User: The target is a bacterial plasmid stabilization protein: MMCTPRRSDCWVIEVRYHEAAEAELYEALGFLELRAKGLGRRLLREVRRTAARIAECPLLAPEIRPGVRKRGVHTFPYALVYAIEDDGVLILAVAHGSRRPDYWGGRLAAP
The starting minibinder has 77 residues: QMTIEELLEEYGARIIYVDDDGGWLYFLYEDEDGDYYLMPFYWDPDADEEDLAESLEFNLEYADVFAELFEEFLRAR

Computed backbone of the complex, before any changes:
């Protein structure tokens, strides 16, 4: 499996969020934090850890569709759905596991 | 360290459905008031059993929150 090391003078894998994915993240953070203090902050930490693991080894997870992969967020019922671009990773969705498969499909046409 | 089986017994929860395609377990959980909740739990195929047990324990401690979150997505579908 290919992993790209980070170095200040060589390779940088940037992680970006589709606007809809970012909205999903903020909605989840707010929902959880409102119901249990600290729970939203913990979700954010786990999402960031998952995004970092994606940036380190973007090809590790198998494709769920051509050019699209996903990785589960530790502890929380979410996955980061992502595509690999020429200059980085685009997070297409912060997807709760109960969402319909491929509901994010329209986001591939409009980053 | 508690196993997944021990956690399920301690919290009075049981697996009622397994979605192998999605990597989901669905638990029926009974709270202190006798109310039942359906709580989904993502089992990460790359996690070892200790990590899964720790994640499950966390979800069971906040089961009412995670069950409510799931219900919100069902309504939004």
């Amino acid at each position: 499996m290919m992993c790209t090391p980070r170095r200040s003078d060589c390779w940088v894998i940037e992680v970006r969020y589709h606007e809809a994915a970012e909205a999903e993240l903020y909605e989840a953070l707010g929902f959880l934090e409102l119901r249990a203090k600290g729970l939203g902050r913990r979700l954010l930490r786990e999402v960031r850890r998952t995004a970092a693991r994606i940036a380190e080894c973007p090809l590790l997870a198998p494709e769920i569709r051509p050019g699209v992969r996903k990785r589960g967020v530790h502890t929380f019922p979410y996955a980061l759905v992502y595509a690999i671009e020429d200059d980085g990773v685009l997070i297409l969705a912060v997807a709760h596991g109960s969402r319909r498969p491929d509901y994010w499909g329209g986001r591939l046409a409009a980053p | 360290q508690m196993t997944i089986e021990e956690l399920l017994e301690e919290y009075g929860a049981r697996i009622i459905y397994v979605d192998d395609d999605g990597g989901w377990l669905y638990f029926l959980y009974e709270d202190e008031d006798g109310d039942y909740y359906l709580m989904p739990f993502y089992w990460d195929p790359d996690a070892d059993e200790e990590d899964l047990a720790e994640s499950l324990e966390f979800n069971l401690e906040y089961a009412d929150v995670f069950a409510e979150l799931f219900e919100e997505f069902l309504r939004a579908r």
Where do they meet?

Model: Mostly along the binder's second helix, which lies against the target's helical residues F31, R35, L39 and R42 and its segments T75 to Y78 and H96 to R100. Binder strand residues W24 and Y42 also make contact. All structures and binding outcomes here are model predictions, not assay measurements.

User: What does W24->H/F66->I/R77->Q do to the binder?

Model: Predicted binding is far weaker. Originally, W24 rests against target P77 and G97, F66 against target F76 and P77, and R77 hydrogen-bonds to the backbone of target S98. The candidate cannot be placed reliably, and the three effects cannot be separated.

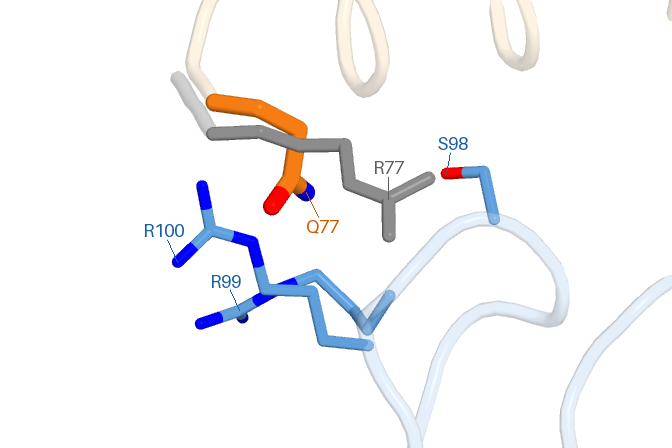
Binder R77->Q near target S98, R99 and R100, with the old side chain gray, the new one orange and target residues blue. Only one of the repeated predictions is pictured each time, with dashes for its possible hydrogen bonds; a bond that most other predictions lack is treated as absent in the text.

User: What about E68->R on the starting design?

Model: Computed binding goes down. E68, on the second helix, forms a salt bridge with target R35. Arginine keeps the contact with target F31 but puts two positive charges together, probably turning attraction into repulsion.

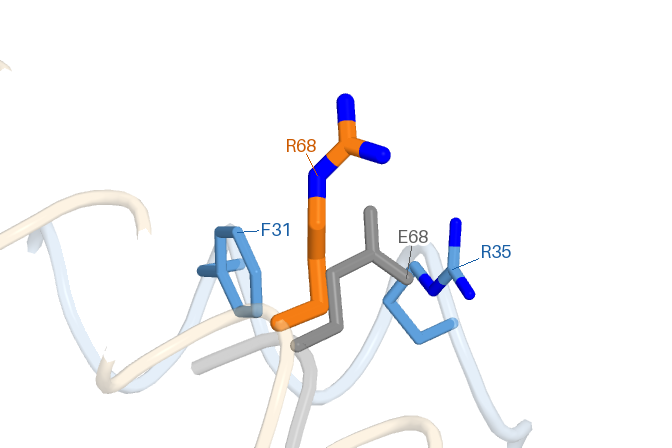
Binder E68->R beside target F31 and R35.

User: And F66->I alone?

Model: It is predicted to bind worse than the start. No reliable arrangement emerges, but the smaller, branched isoleucine may cover target F76 and P77 less well than a flat ring does.

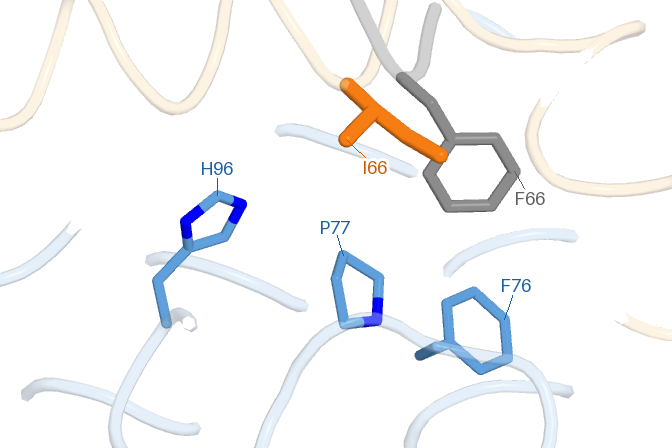
Binder F66->I with target F76, P77 and H96.

User: How does S55->L fare?

Model: It is expected to be a weaker binder, so the start remains the current lead. In the second helix, serine's hydrogen bond to target T75 gives way to nonpolar contact with target H74 and T75. Binder F66 also reaches target L32, but position 55 seems to suit a small polar group better.

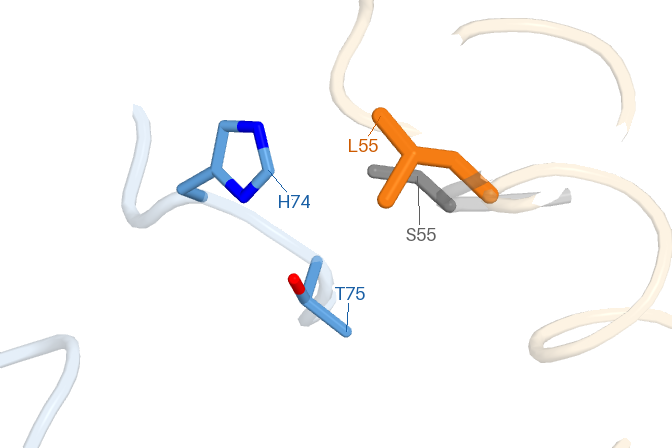
Binder S55->L beside target H74 and T75.

User: What happens with D44->N/L74->Y?

Model: Predicted binding is far stronger, and this candidate becomes the current lead. Neither old residue had a consistent target contact. N44, in a loop, now meets target R71 and G72 and hydrogen-bonds to the latter's backbone, while helical Y74 only grazes target S98. Binder W24 and P40 gain contacts, though S55 loses its bond to target T75. The new loop attachment may help, but neither substitution is isolated here.

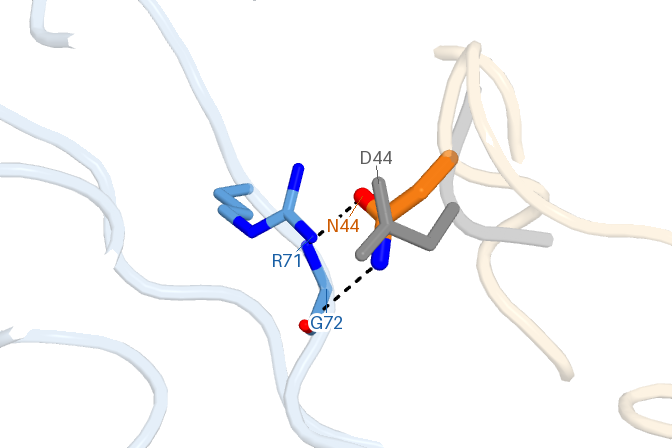
Binder D44->N near target R71 and G72, with the old binder laid onto the new pose.

User: From that lead, what does F58->T/Y74->S do?

Model: It is predicted to destabilize the complex. Helical F58 spans target L39, R42, T75 and F76. Threonine touches target T75 and hydrogen-bonds to target R42 but leaves the two hydrophobic partners, a plausible cost. Binder position 74 only skims target S98 either way.

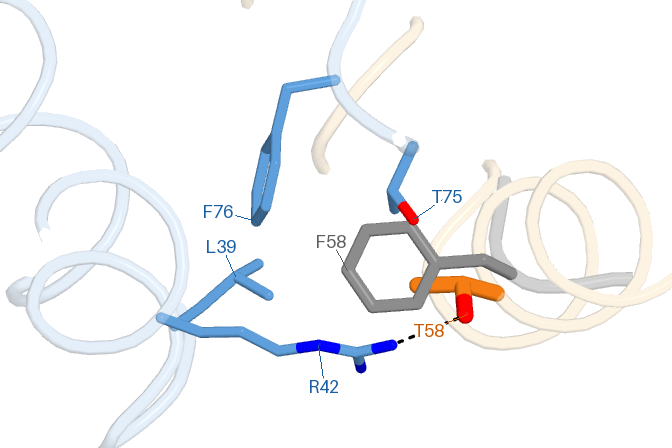
Binder F58->T with target L39, R42, T75 and F76.

User: And D51->S/L69->V/F73->W?

Model: Computed binding drops below the current lead's. All three sit in the second helix. L69 nestles among target F31, Y78 and H96, which the shorter valine no longer steadily reaches. Tryptophan gives up F73's contacts with target H96 and R99, merely brushing target G97 and S98. Binder position 51 stays marginal, so the losses at 69 and 73 are likelier causes.

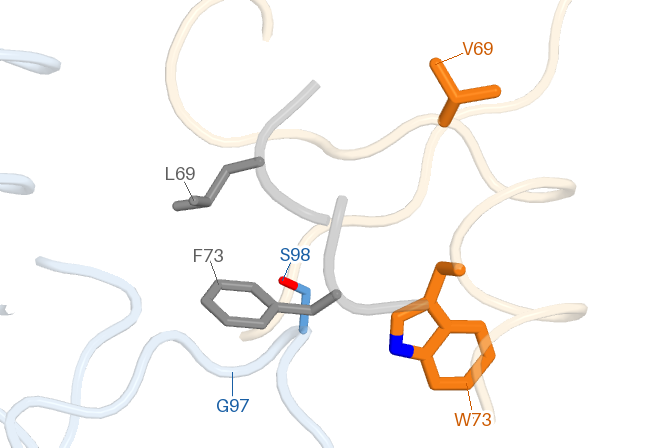
Binder F73->W and L69->V with target G97 and S98, the old binder laid onto the new pose.

User: What about F58->W/Y74->F?

Model: This candidate is predicted to bind far worse. Tryptophan retains target L39, R42 and T75 but loses target F76, and the hydrogen bonds around target H74 rearrange. Binder position 74 still hardly reaches target S98. The larger ring may fit poorly, although removing the tyrosine hydroxyl could also matter.

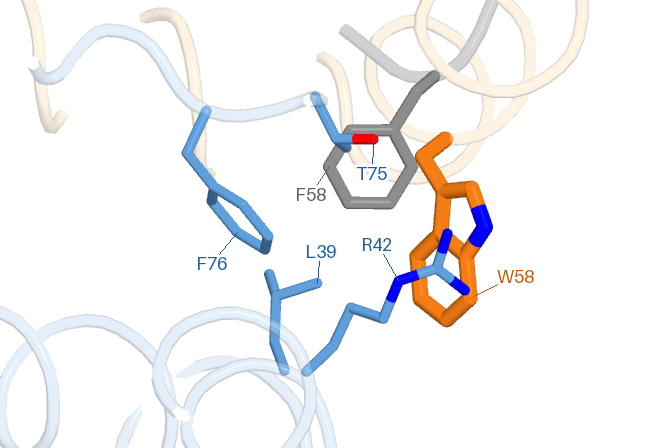
Binder F58->W with target L39, R42, T75 and F76.

User: How does N44->Q/F58->E compare?

Model: Predicted binding is much weaker than the current lead's. There is no dependable placement to read contacts from. Glutamate would bring a charge beside target L39 and F76, and the longer glutamine might miss asparagine's bond to target G72.

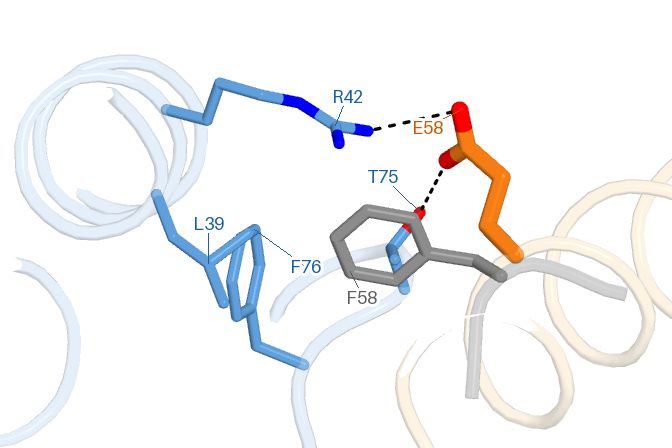
Binder F58->E with target L39, R42, T75 and F76.

User: What does F73->H do?

Model: Computed binding goes up, making this the current lead. Histidine keeps phenylalanine's contacts with target H96 and R99 and adds a hydrogen bond to target Y78. Binder F70 and Y74 also gain backbone hydrogen bonds with target S98. A compact ring with polar nitrogens appears well matched to this partly polar patch.

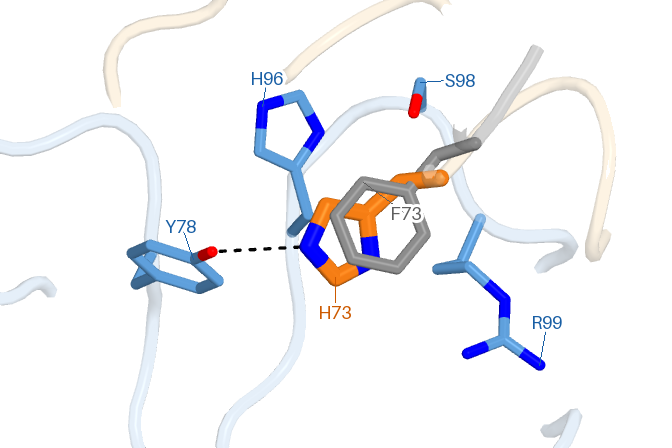
Binder F73->H among target Y78, H96, S98 and R99.

User: On that background, what about N44->T/E54->R/E68->Y?

Model: It is expected to be a much weaker binder. Its position on the target is uncertain. The substitutions remove the asparagine that bonds to target G72, the helical glutamate that bonds to target H74, and the charge that pairs with target R35. Any of these could contribute.

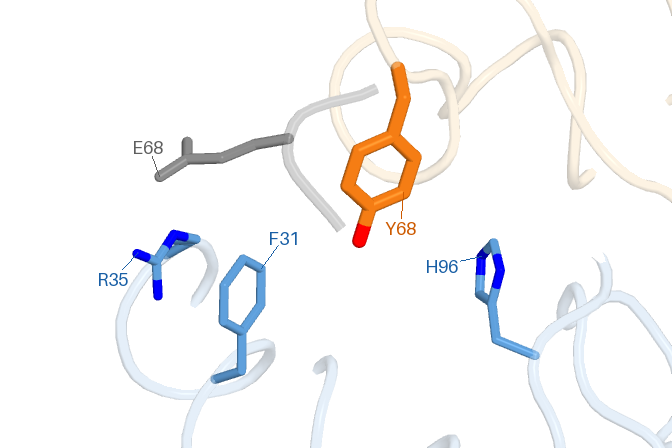
Binder E68->Y near target F31, R35 and H96, with the variant laid onto the earlier design's pose.

User: And N44->H/F58->H/L69->M?

Model: Computed binding falls sharply. H44 only brushes target G72, without the backbone bond. H58 hydrogen-bonds to target R42 but loses target L39. M69 keeps leucine's partners and adds target L32, so the contacts point more toward binder positions 44 and 58, without clearing methionine.

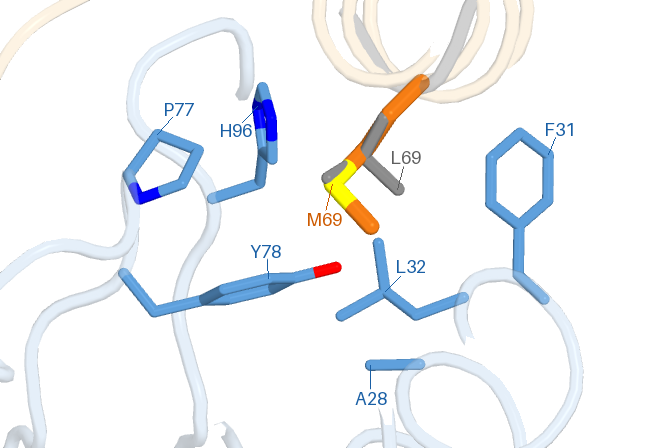
Binder L69->M among target A28, F31, L32, P77, Y78 and H96.

User: What comes of Y42->H/Y74->F/A76->D?

Model: The candidate is predicted to bind worse. On the third strand, H42 gains a bond to the backbone of target G72 but loses target R71. Near the helix end, binder positions 70 and 74 lose their backbone hydrogen bonds with target S98, and position 76 loses its own with target R99. That loosening may outweigh the gains, and aspartate forms no salt bridge in return.

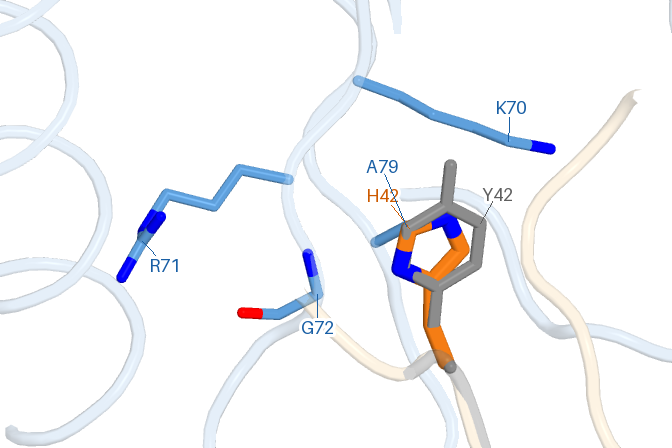
Binder Y42->H with target K70, R71, G72 and A79.

User: How about P40->M/Y62->N/A76->L?

Model: It is predicted to stabilize the complex and becomes the current lead. M40, on the third strand, keeps target P77 and G97 but loses target H96. In the helix, N62 keeps target L39 but loses target A36, and L76 leans against target R99 in place of a backbone bond. Binder W24 loses contacts too, so these changes hardly explain the gain. However, binder F41 now meets target T75 and F76, and binder Y42 meets target V73. Replacing proline, which suits strands poorly, may let this strand settle, but no candidate isolates that effect.

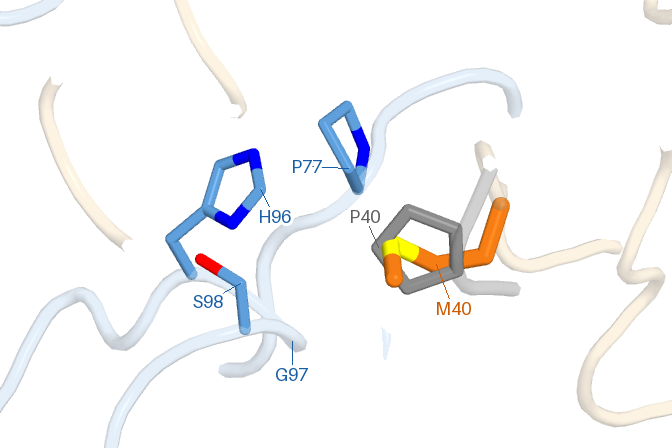
Binder P40->M near target P77, H96, G97 and S98.

User: From there, what does S55->I/V65->I/L76->Q do?

Model: Predicted binding is far weaker. In the current lead, S55 hydrogen-bonds to target H74 and T75, which isoleucine can only touch. I65 still meets target R35 and L39, and Q76 still meets target R99, but the newly gained contacts of binder F41 and Y42 disappear. Losing serine's hydroxyl is a plausible contributor, consistent with S55->L.

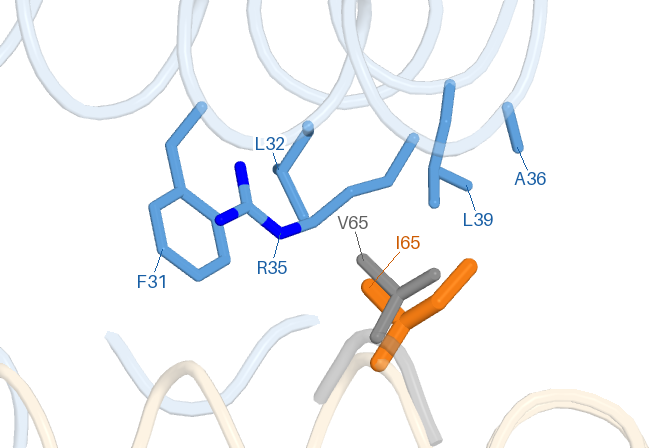
Binder V65->I with target F31, L32, R35, A36 and L39.

User: And N44->D, restoring the original residue?

Model: Computed binding is essentially unchanged, and the current lead keeps N44. By now asparagine lies against target H74 with a backbone hydrogen bond. Aspartate preserves both interactions and adds a salt bridge to target R53, with no clear benefit. The amide is thus dispensable in this setting, a caution against crediting it alone for the earlier gain.

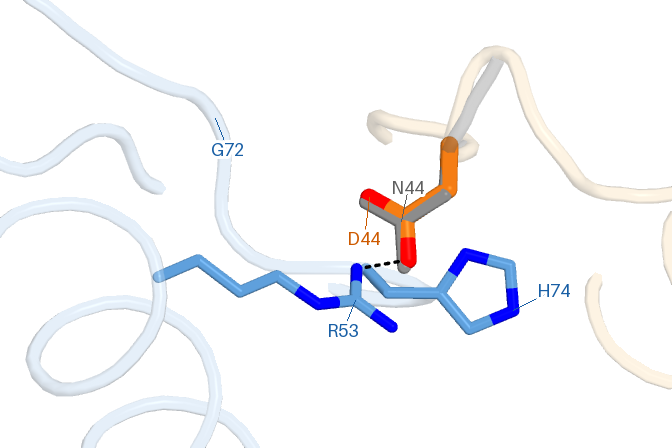
Binder N44->D near target R53, G72 and H74.

User: Which design is best overall?

Model: The one carrying P40->M/D44->N/Y62->N/F73->H/L74->Y/A76->L, which is predicted to bind far better than the start and has a confidently modelled interface: QMTIEELLEEYGARIIYVDDDGGWLYFLYEDEDGDYYLMMFYWNPDADEEDLAESLEFNLENADVFAELFEEHYRLR

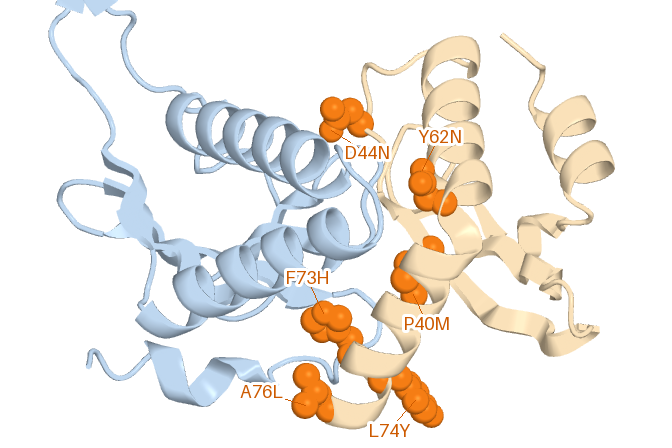
The whole final complex, with the target pale blue, the binder pale orange and side chains that differ from the start as orange spheres.

User: What does this target want from a binder?

Model: The predictions favor a helix with a closely fitted hydrophobic face: F58 against target L39 and F76, F66 against target F76 and P77, and L69 among target F31, Y78 and H96. Around it they favor specific polar partners: a small hydroxyl at binder 55 for target H74 and T75, a negative charge at binder 68 for target R35, and histidine at binder 73 for target Y78.

They also favor binder residues 40 to 44 lying along target G72 to P77, and the helix end held against target S98, both with backbone hydrogen bonds. Binder position 44 accepts asparagine or aspartate in the final design.

Single substitutions argue against arginine at binder 68, leucine at 55 and isoleucine at 66. Replacing F58 or shortening L69 also accompanies weaker predicted binding, though that evidence comes only from combined substitutions.